Q: The target is the HigA family addiction module antidote protein. These are the two starting sequences.
Target: MKSPLHPGCSIKENCLDPLGLNVTEAAKVLGVTRHTLSRVLNGHAAISPEMAIRLEKAGWSNAEFWLRR
Starting binder, a 92-residue minibinder: SRREKLTKVHEAAMRASSKEEAKRLFREAGLDFSDKAIEAFYNFARFVRNNGGGIEFTPEDFLEKIERYIKLGLMSERLAKNLEEGLRIINQ

Predicted structure:
């Protein structure tokens, strides 16, 4: 069974790394706490609808992408 | 010209599979940029490839997205500075 990809891995690999952002800087870009973002990046929290909108506003794909499967 | 430089930068950055290949492609195209600027264009192109929506992405779109992301603070300061250096050279 292919479970949904760990979405935090996609955020790190596709967005943070190429933009040169660490977790603290990325949290500032997204307007969330470092802890909140870290839990998503480590797979300990799912991407909420609010987080998906923040990712879209940052230009990191769109909310539909983050919320599907 | 500015447009010619932008087109070459866009092609080299978007084609490269590594920052080392980006440096080679830039030099083969006759583009005289610092290693830091080349790596910055490569990294932003990697971001664009990873987050593209399937719409054709022209050299002008590449430039506009770089400028927007710098203005809005959507990347690290180091990447932004290195991209700004590259843009100054393109605009000369």
């Amino acid at each position: 069974m292919k479970s949904p990809l760990h979405p935090g891995c996609s955020i790190k690999e596709n967005c943070l790394d190429p933009l040169g952002l660490n977790v603290t800087e990325a949290a500032k870009v997204l307007g969330v706490t470092r802890h909140t973002l870290s839990r998503v990046l480590n797979g300990h929290a799912a991407i909420s609808p609010e987080m998906a909108i923040r990712l879209e506003k940052a230009g990191w794909s769109n909310a539909e992408f983050w919320l599907r499967r | 010209s500015r447009r010619e430089k932008l087109t070459k930068v866009h092609e080299a950055a978007m084609r490269a599979s590594s920052k080392e290949e980006a440096k080679r492609l830039f030099r083969e195209a006759g583009l005289d940029f610092s290693d830091k600027a080349i790596e910055a264009f490569y990294n932003f192109a990697r971001f664009v490839r990873n987050n593209g929506g399937g719409i054709e992405f022209t050299p002008e779109d590449f430039l506009e997205k770089i400028e927007r992301y710098i203005k809005l603070g959507l990347m690290s300061e180091r990447l932004a500075k290195n991209l700004e250096e590259g843009l100054r050279i393109i605009n000369q």
How far can the comparisons be trusted?

A: Both the structures and the verdicts on binding are inferred by computation; no binding has been measured.

Q: Take the binder's helix 3 and helix 4 together, with swaps F47L and Y69W. Is this design predicted to bind the target worse than the starting one?

A: Yes, far worse, so the starting design remains the incumbent. There, binder F47 sits among target C15, P18, L19 and W60, while binder Y69 hydrogen-bonds to the backbone of target A58. The double variant has no dependable predicted pose, so its new contacts can't be read. L47 gives up an aromatic ring in a greasy pocket, which may hurt, but the two swaps can't be separated.

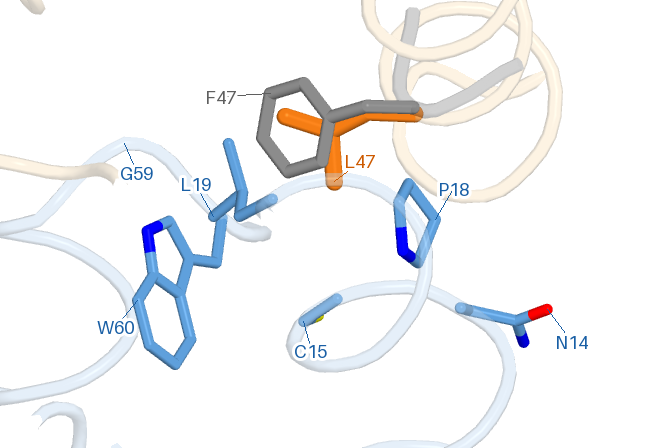
F47L, with the old side chain in gray, the new one in orange and target residues including C15, P18, L19 and W60 in blue. Dashes in these pictures mark polar contacts in a single prediction; some don't hold up in repeat predictions, and the text doesn't count them.

Q: Next come F44R on helix 3 and L79Y on helix 5. How does that design fare against the incumbent?

A: It is predicted to fare far worse, and it is dropped. In the incumbent, binder F44 and L79 both rest against target L19, a greasy leucine. The variant yields no reliable pose. Putting a charged arginine where F44 meets that leucine is a plausible problem, though L79Y may share the blame.

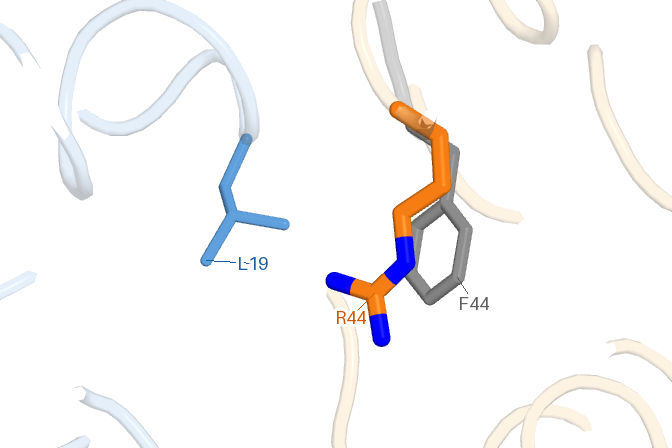
F44R laid onto the earlier design's pose, beside target L19.

Q: Now Y69F alone, on helix 4. What would you expect against the target?

A: Expect stronger binding, by prediction; this design becomes the incumbent. The swap removes only a hydroxyl, and with it the hydrogen bond to the backbone of target A58. In exchange, F69 lies against target L19, G59 and W60. The likely reason is that a purely greasy ring suits these neighbors better than one carrying a polar group.

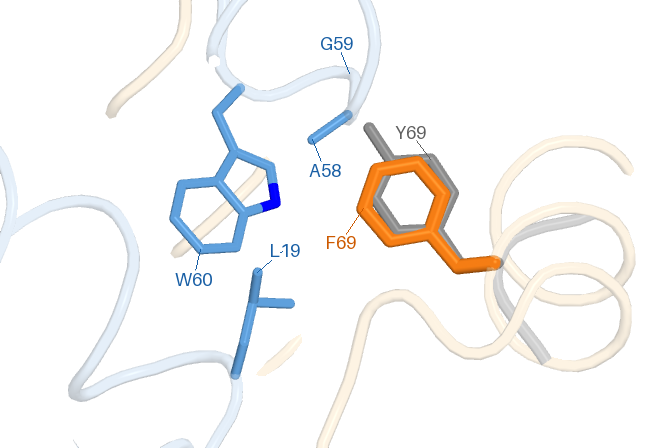
Y69F, with target L19, A58, G59 and W60.

Q: True or false: adding N50P on helix 3 and L72K on helix 4 strengthens binding?

A: True, as predicted, and both swaps are carried forward. P50 still touches target N14, as N50 did, and residue 72 has no steady target contact before or after. Binder N51 even loses its hydrogen bond to the backbone of N14. The contacts therefore don't explain the gain, and neither swap can claim it.

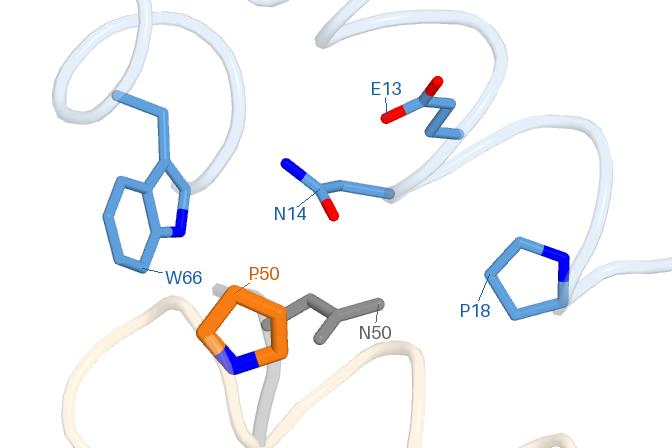
N50P, with target E13, N14, P18 and W66.

Q: Back to helix 4, with F69L. Is this design going to bind worse than the incumbent?

A: Yes, far worse by prediction, so F69 stays. L69 keeps its contact with target L19 but loses G59 and W60. Binder L74 picks up target V29, which evidently doesn't compensate. Leucine is greasy too, so the flat aromatic ring is probably what is missed.

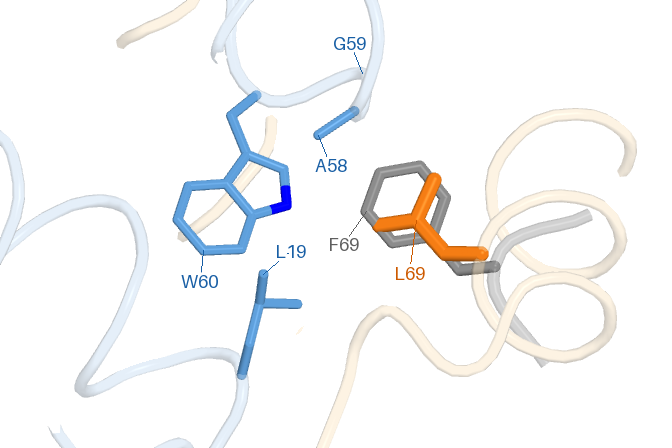
F69L, with target L19, A58, G59 and W60.

Q: G52A changes a loop residue just after helix 3. How does it compare with the incumbent?

A: It is predicted to fare about equally, and the incumbent stands. Neither G52 nor A52 has a steady contact with the target. One added methyl group away from the interface would plausibly matter little.

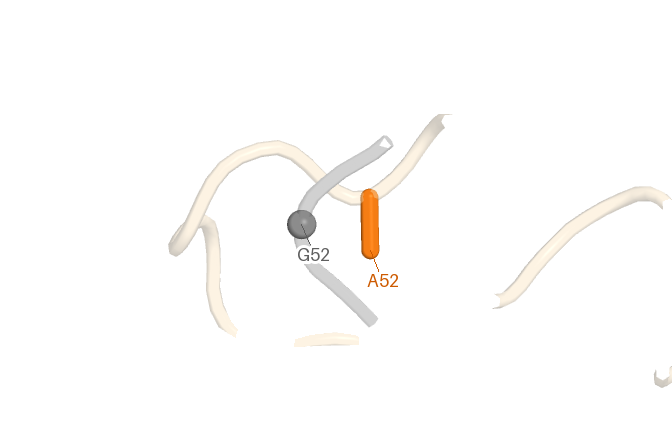
G52A, with no target residue close enough to be drawn.

Q: What would you expect from L74V, in the loop after helix 4?

A: Expect stronger binding, according to the prediction; V74 joins the incumbent. L74 touches only target A58, whereas V74 reaches both A58 and V29. Elsewhere, binder N51 regains its hydrogen bond to the backbone of target N14, and binder K72 forms one to the backbone of target K57. The smaller greasy side chain may simply fit this spot more closely.

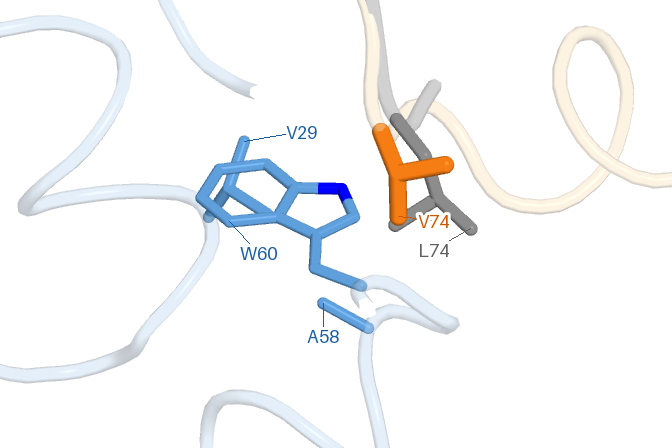
L74V, with target V29, A58 and W60.

Q: True or false: V74I in that loop, paired with L79I on helix 5, strengthens binding?

A: False; predicted binding gets far weaker, and both swaps are rejected. V74 had been touching target V29 and A58, and L79 target L19, but the variant has no trustworthy pose to compare. Both new side chains are still greasy, so polarity isn't the issue. Shape or bulk might be, at either position.

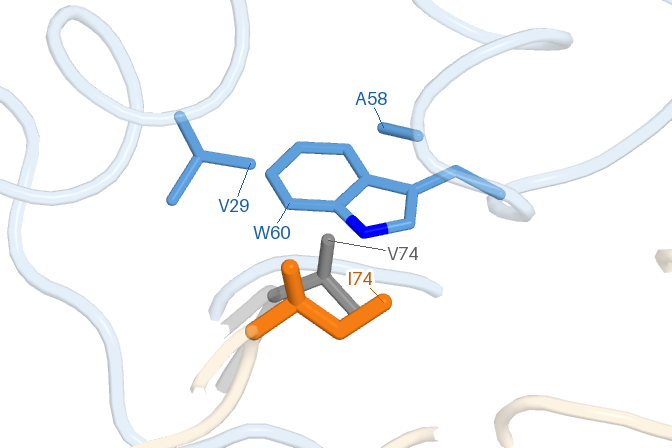
V74I, with target V29, A58 and W60.

Q: Then F44K on helix 3 with V74P in the loop: is it going to bind worse than the incumbent?

A: Yes, far worse by prediction, and the incumbent is unchanged. The model again settles on no clear pose. K44 would set a positive charge where F44 meets target L19, a likely mismatch. P74 replaces the valine that touches target V29 and A58, so it could be just as responsible.

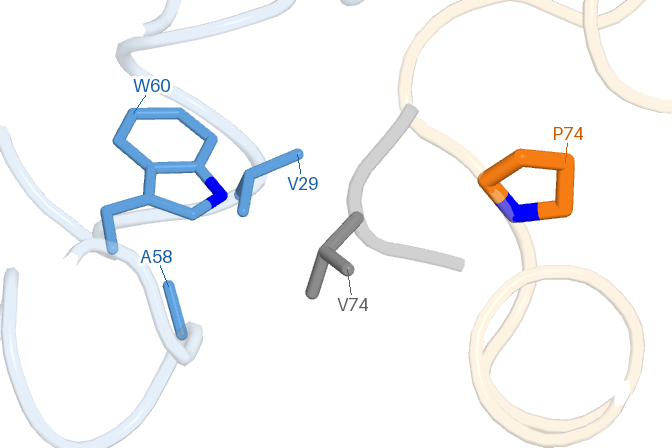
V74P laid onto the earlier design's pose, with target V29, A58 and W60.

Q: If an aromatic ring matters at helix 4's position 69, how does F69W fare against the incumbent?

A: It is predicted to fare far worse, so F69 is kept. W69 holds on to target G59 but loses L19 and W60, and binder F44 also lets go of L19. Tryptophan is aromatic but larger, so the likely lesson is that size matters here as well as the ring.

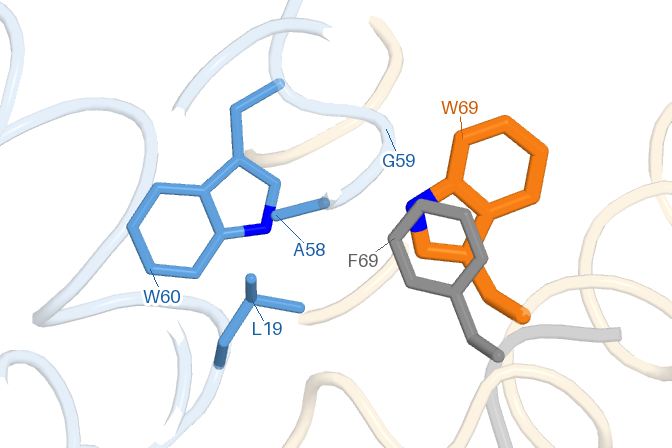
F69W, with target L19, A58, G59 and W60.

Q: What would you expect from S17E, in a loop of the binder?

A: Expect roughly unchanged binding, as modelled; the swap isn't adopted. S17 has no steady target contact, and neither does E17. The new negative charge probably sits too far from the target to have much effect.

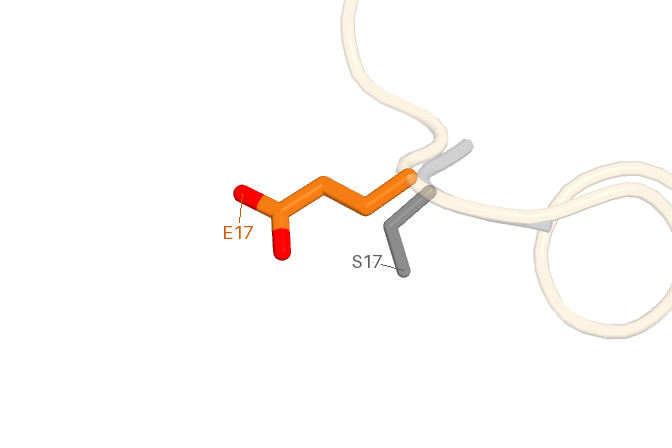
S17E, with no target residue close enough to be drawn.

Q: True or false: P50N on helix 3, which restores the original residue, strengthens binding when combined with K65I on helix 4?

A: True, by prediction, and this pair enters the incumbent. N50 keeps its contact with target N14 and adds a hydrogen bond to that residue's backbone. K65 had no steady contact, while I65 lies against target W66 and L67. Binder F47, V48 and N51 now touch W66 too, although F69 loses L19. A greasy side chain suits W66 and L67, but the gain belongs to the pair.

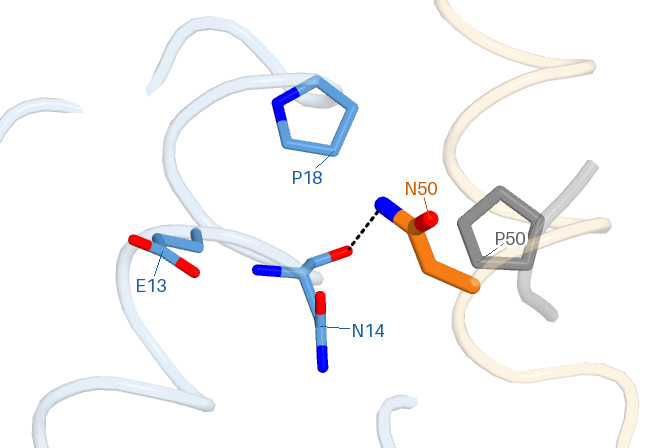
P50N, with target E13, N14 and P18.

Q: R68M is also on helix 4. Is this design going to bind worse than the incumbent?

A: Yes, it is predicted to bind worse, so the binder's R68 stays. That arginine hydrogen-bonds to the backbone of target W66, L67 and R68 and touches L67, despite lying near the like-charged target R69. M68 touches only W66. Losing those polar links is the probable cost, even with a charge clash removed.

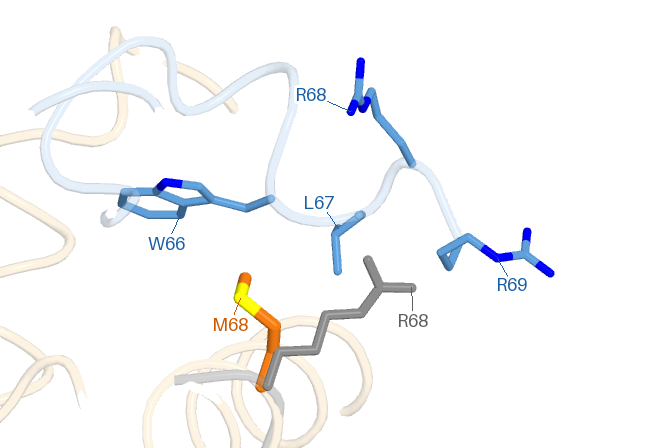
R68M, with target W66, L67, R68 and R69.

Q: And if position 68 keeps its charge, as R68K, alongside E64Y one turn earlier on helix 4? How does that fare?

A: About equally, by prediction, so the incumbent isn't replaced. K68 still hydrogen-bonds to the target's backbone, now at F65, W66 and R68. Y64 touches target L67, just as E64 did. Keeping these contacts plausibly explains the small net effect, though one swap could be masking the other.

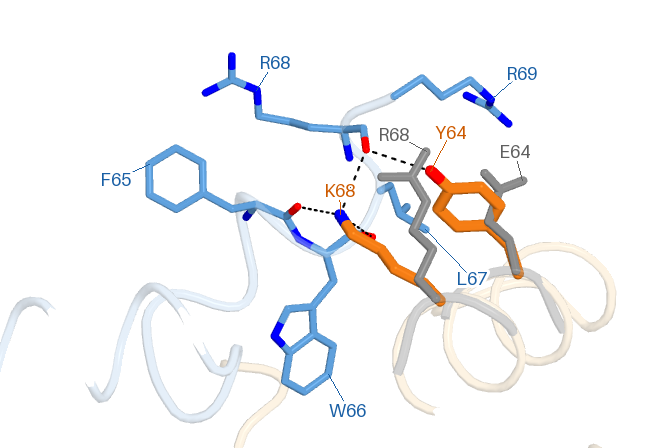
R68K and E64Y, with target F65, W66, L67, R68 and R69.

Q: The surroundings of position 69 have changed, so what would you expect from F69L now?

A: Expect far weaker binding, as predicted; F69 is retained. It now touches target G59 and W66, while L69 makes only faint contact with A58 and G59. Binder F44 also loses L19, and I55 loses A63, though F57 gains A63. As before, leucine probably can't replace the ring.

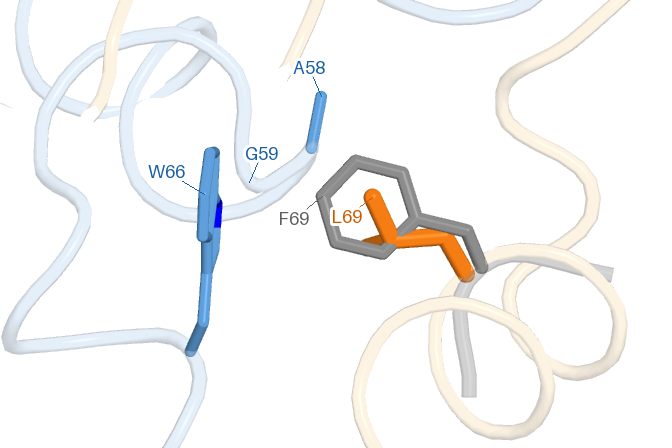
F69L in the later design, with target A58, G59 and W66.

Q: True or false: F57W, in the loop before helix 4, strengthens binding?

A: False; predicted binding gets far weaker, and F57 is kept. W57 touches the same target residues, W66 and L67, so its own contacts don't explain the drop. Around it, though, binder V48 loses W66, and E64 and I65 lose L67. The larger ring may be disturbing its neighbors.

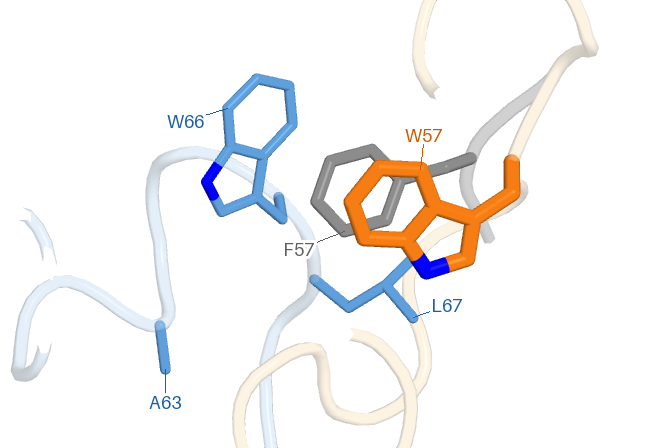
F57W, with target A63, W66 and L67.

Q: With N51D on helix 3 and E64R on helix 4, is the design going to bind worse than the incumbent?

A: Yes, far worse by prediction, and neither swap is kept. N51 hydrogen-bonds to the backbone of target N14 and touches N14 and W66. D51 abandons both for target N62, touching it and bonding to it through the binder's own backbone. R64 loses contact with L67. A charged acid may suit position 51 less than a neutral amide, but E64R could contribute.

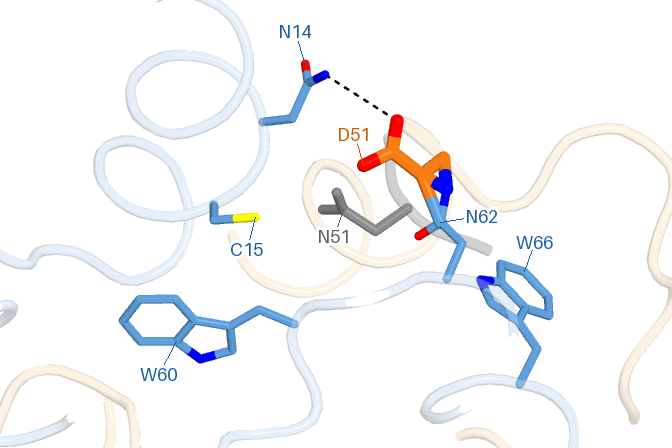
N51D, with target N14, C15, W60, N62 and W66.

Q: How does R46F, on helix 3, fare against the incumbent?

A: It is predicted to fare worse, so R46 stays. Both R46 and F46 touch target P18, so the direct contact offers little explanation. Binder N50 does lose its hydrogen bond to the backbone of target N14, which may be part of the cost.

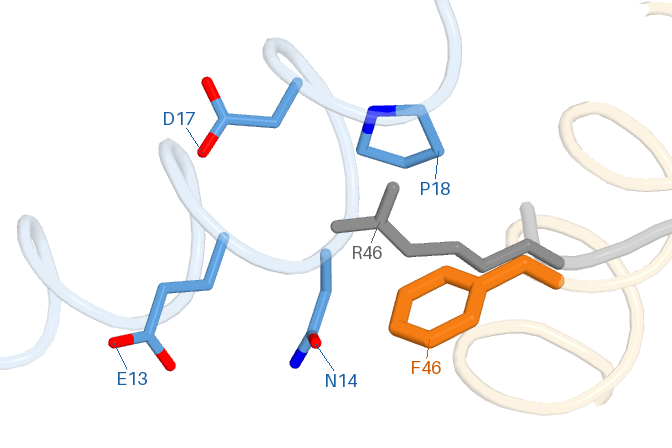
R46F, with target E13, N14, D17 and P18.

Q: What would you expect from N51Q on helix 3 with M75V in the loop before helix 5?

A: Expect far weaker binding, by prediction; the incumbent survives. Q51 keeps its hydrogen bond to the backbone of target N14 and its contact with W66, and adds contacts at N62 and A63. V75 still touches L19. However, binder F57 loses W66, and D61 and E64 lose L67. The longer amide may shift the fit, but M75V isn't ruled out.

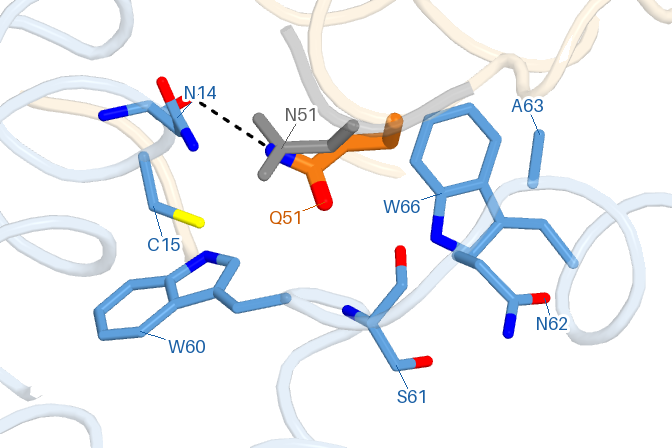
N51Q, with target N14, C15, W60, S61, N62, A63 and W66.

Q: Which design is best overall, then?

A: The one carrying Y69F, L72K, L74V and K65I, with N50 back to its original identity. It is predicted to bind far better than the starting design.
Final binder: SRREKLTKVHEAAMRASSKEEAKRLFREAGLDFSDKAIEAFYNFARFVRNNGGGIEFTPEDFLEIIERFIKKGVMSERLAKNLEEGLRIINQ

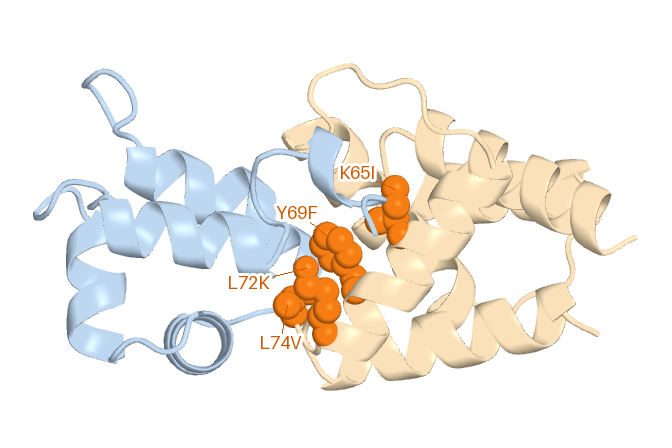
The whole final complex, target pale blue and binder pale orange, with side chains that differ from the start as orange spheres.

Q: What does this target want from a binder?

A: The predictions favor a greasy, closely fitted face with a few polar anchors. At binder position 69, phenylalanine is the clearest preference: tyrosine, leucine and tryptophan all score as weaker. F57 is preferred to tryptophan beside target W66 and L67, and V74 to leucine beside V29 and A58. F44 and F47 supply aromatic contacts around L19; replacements there fail only in pairs, so keeping them is prudent rather than proven. I65 adds greasy contact with W66 and L67, but its benefit is tied to P50N.

For the anchors, keep N51, which reaches the backbone of target N14, with the caution that its replacements are also tested only in pairs. Position 68 favors a positive charge that can reach the target's backbone: arginine beats methionine, and lysine looks tolerable alongside E64Y. R46 is favored over phenylalanine. Position 50 accepts asparagine or proline, depending on the accompanying swaps, and K72 may help through the backbone of K57.

Avoid assuming that a bigger ring or another greasy residue will do, and be wary of charge against L19. Changes far from the target, such as G52A and S17E, are expected to offer little.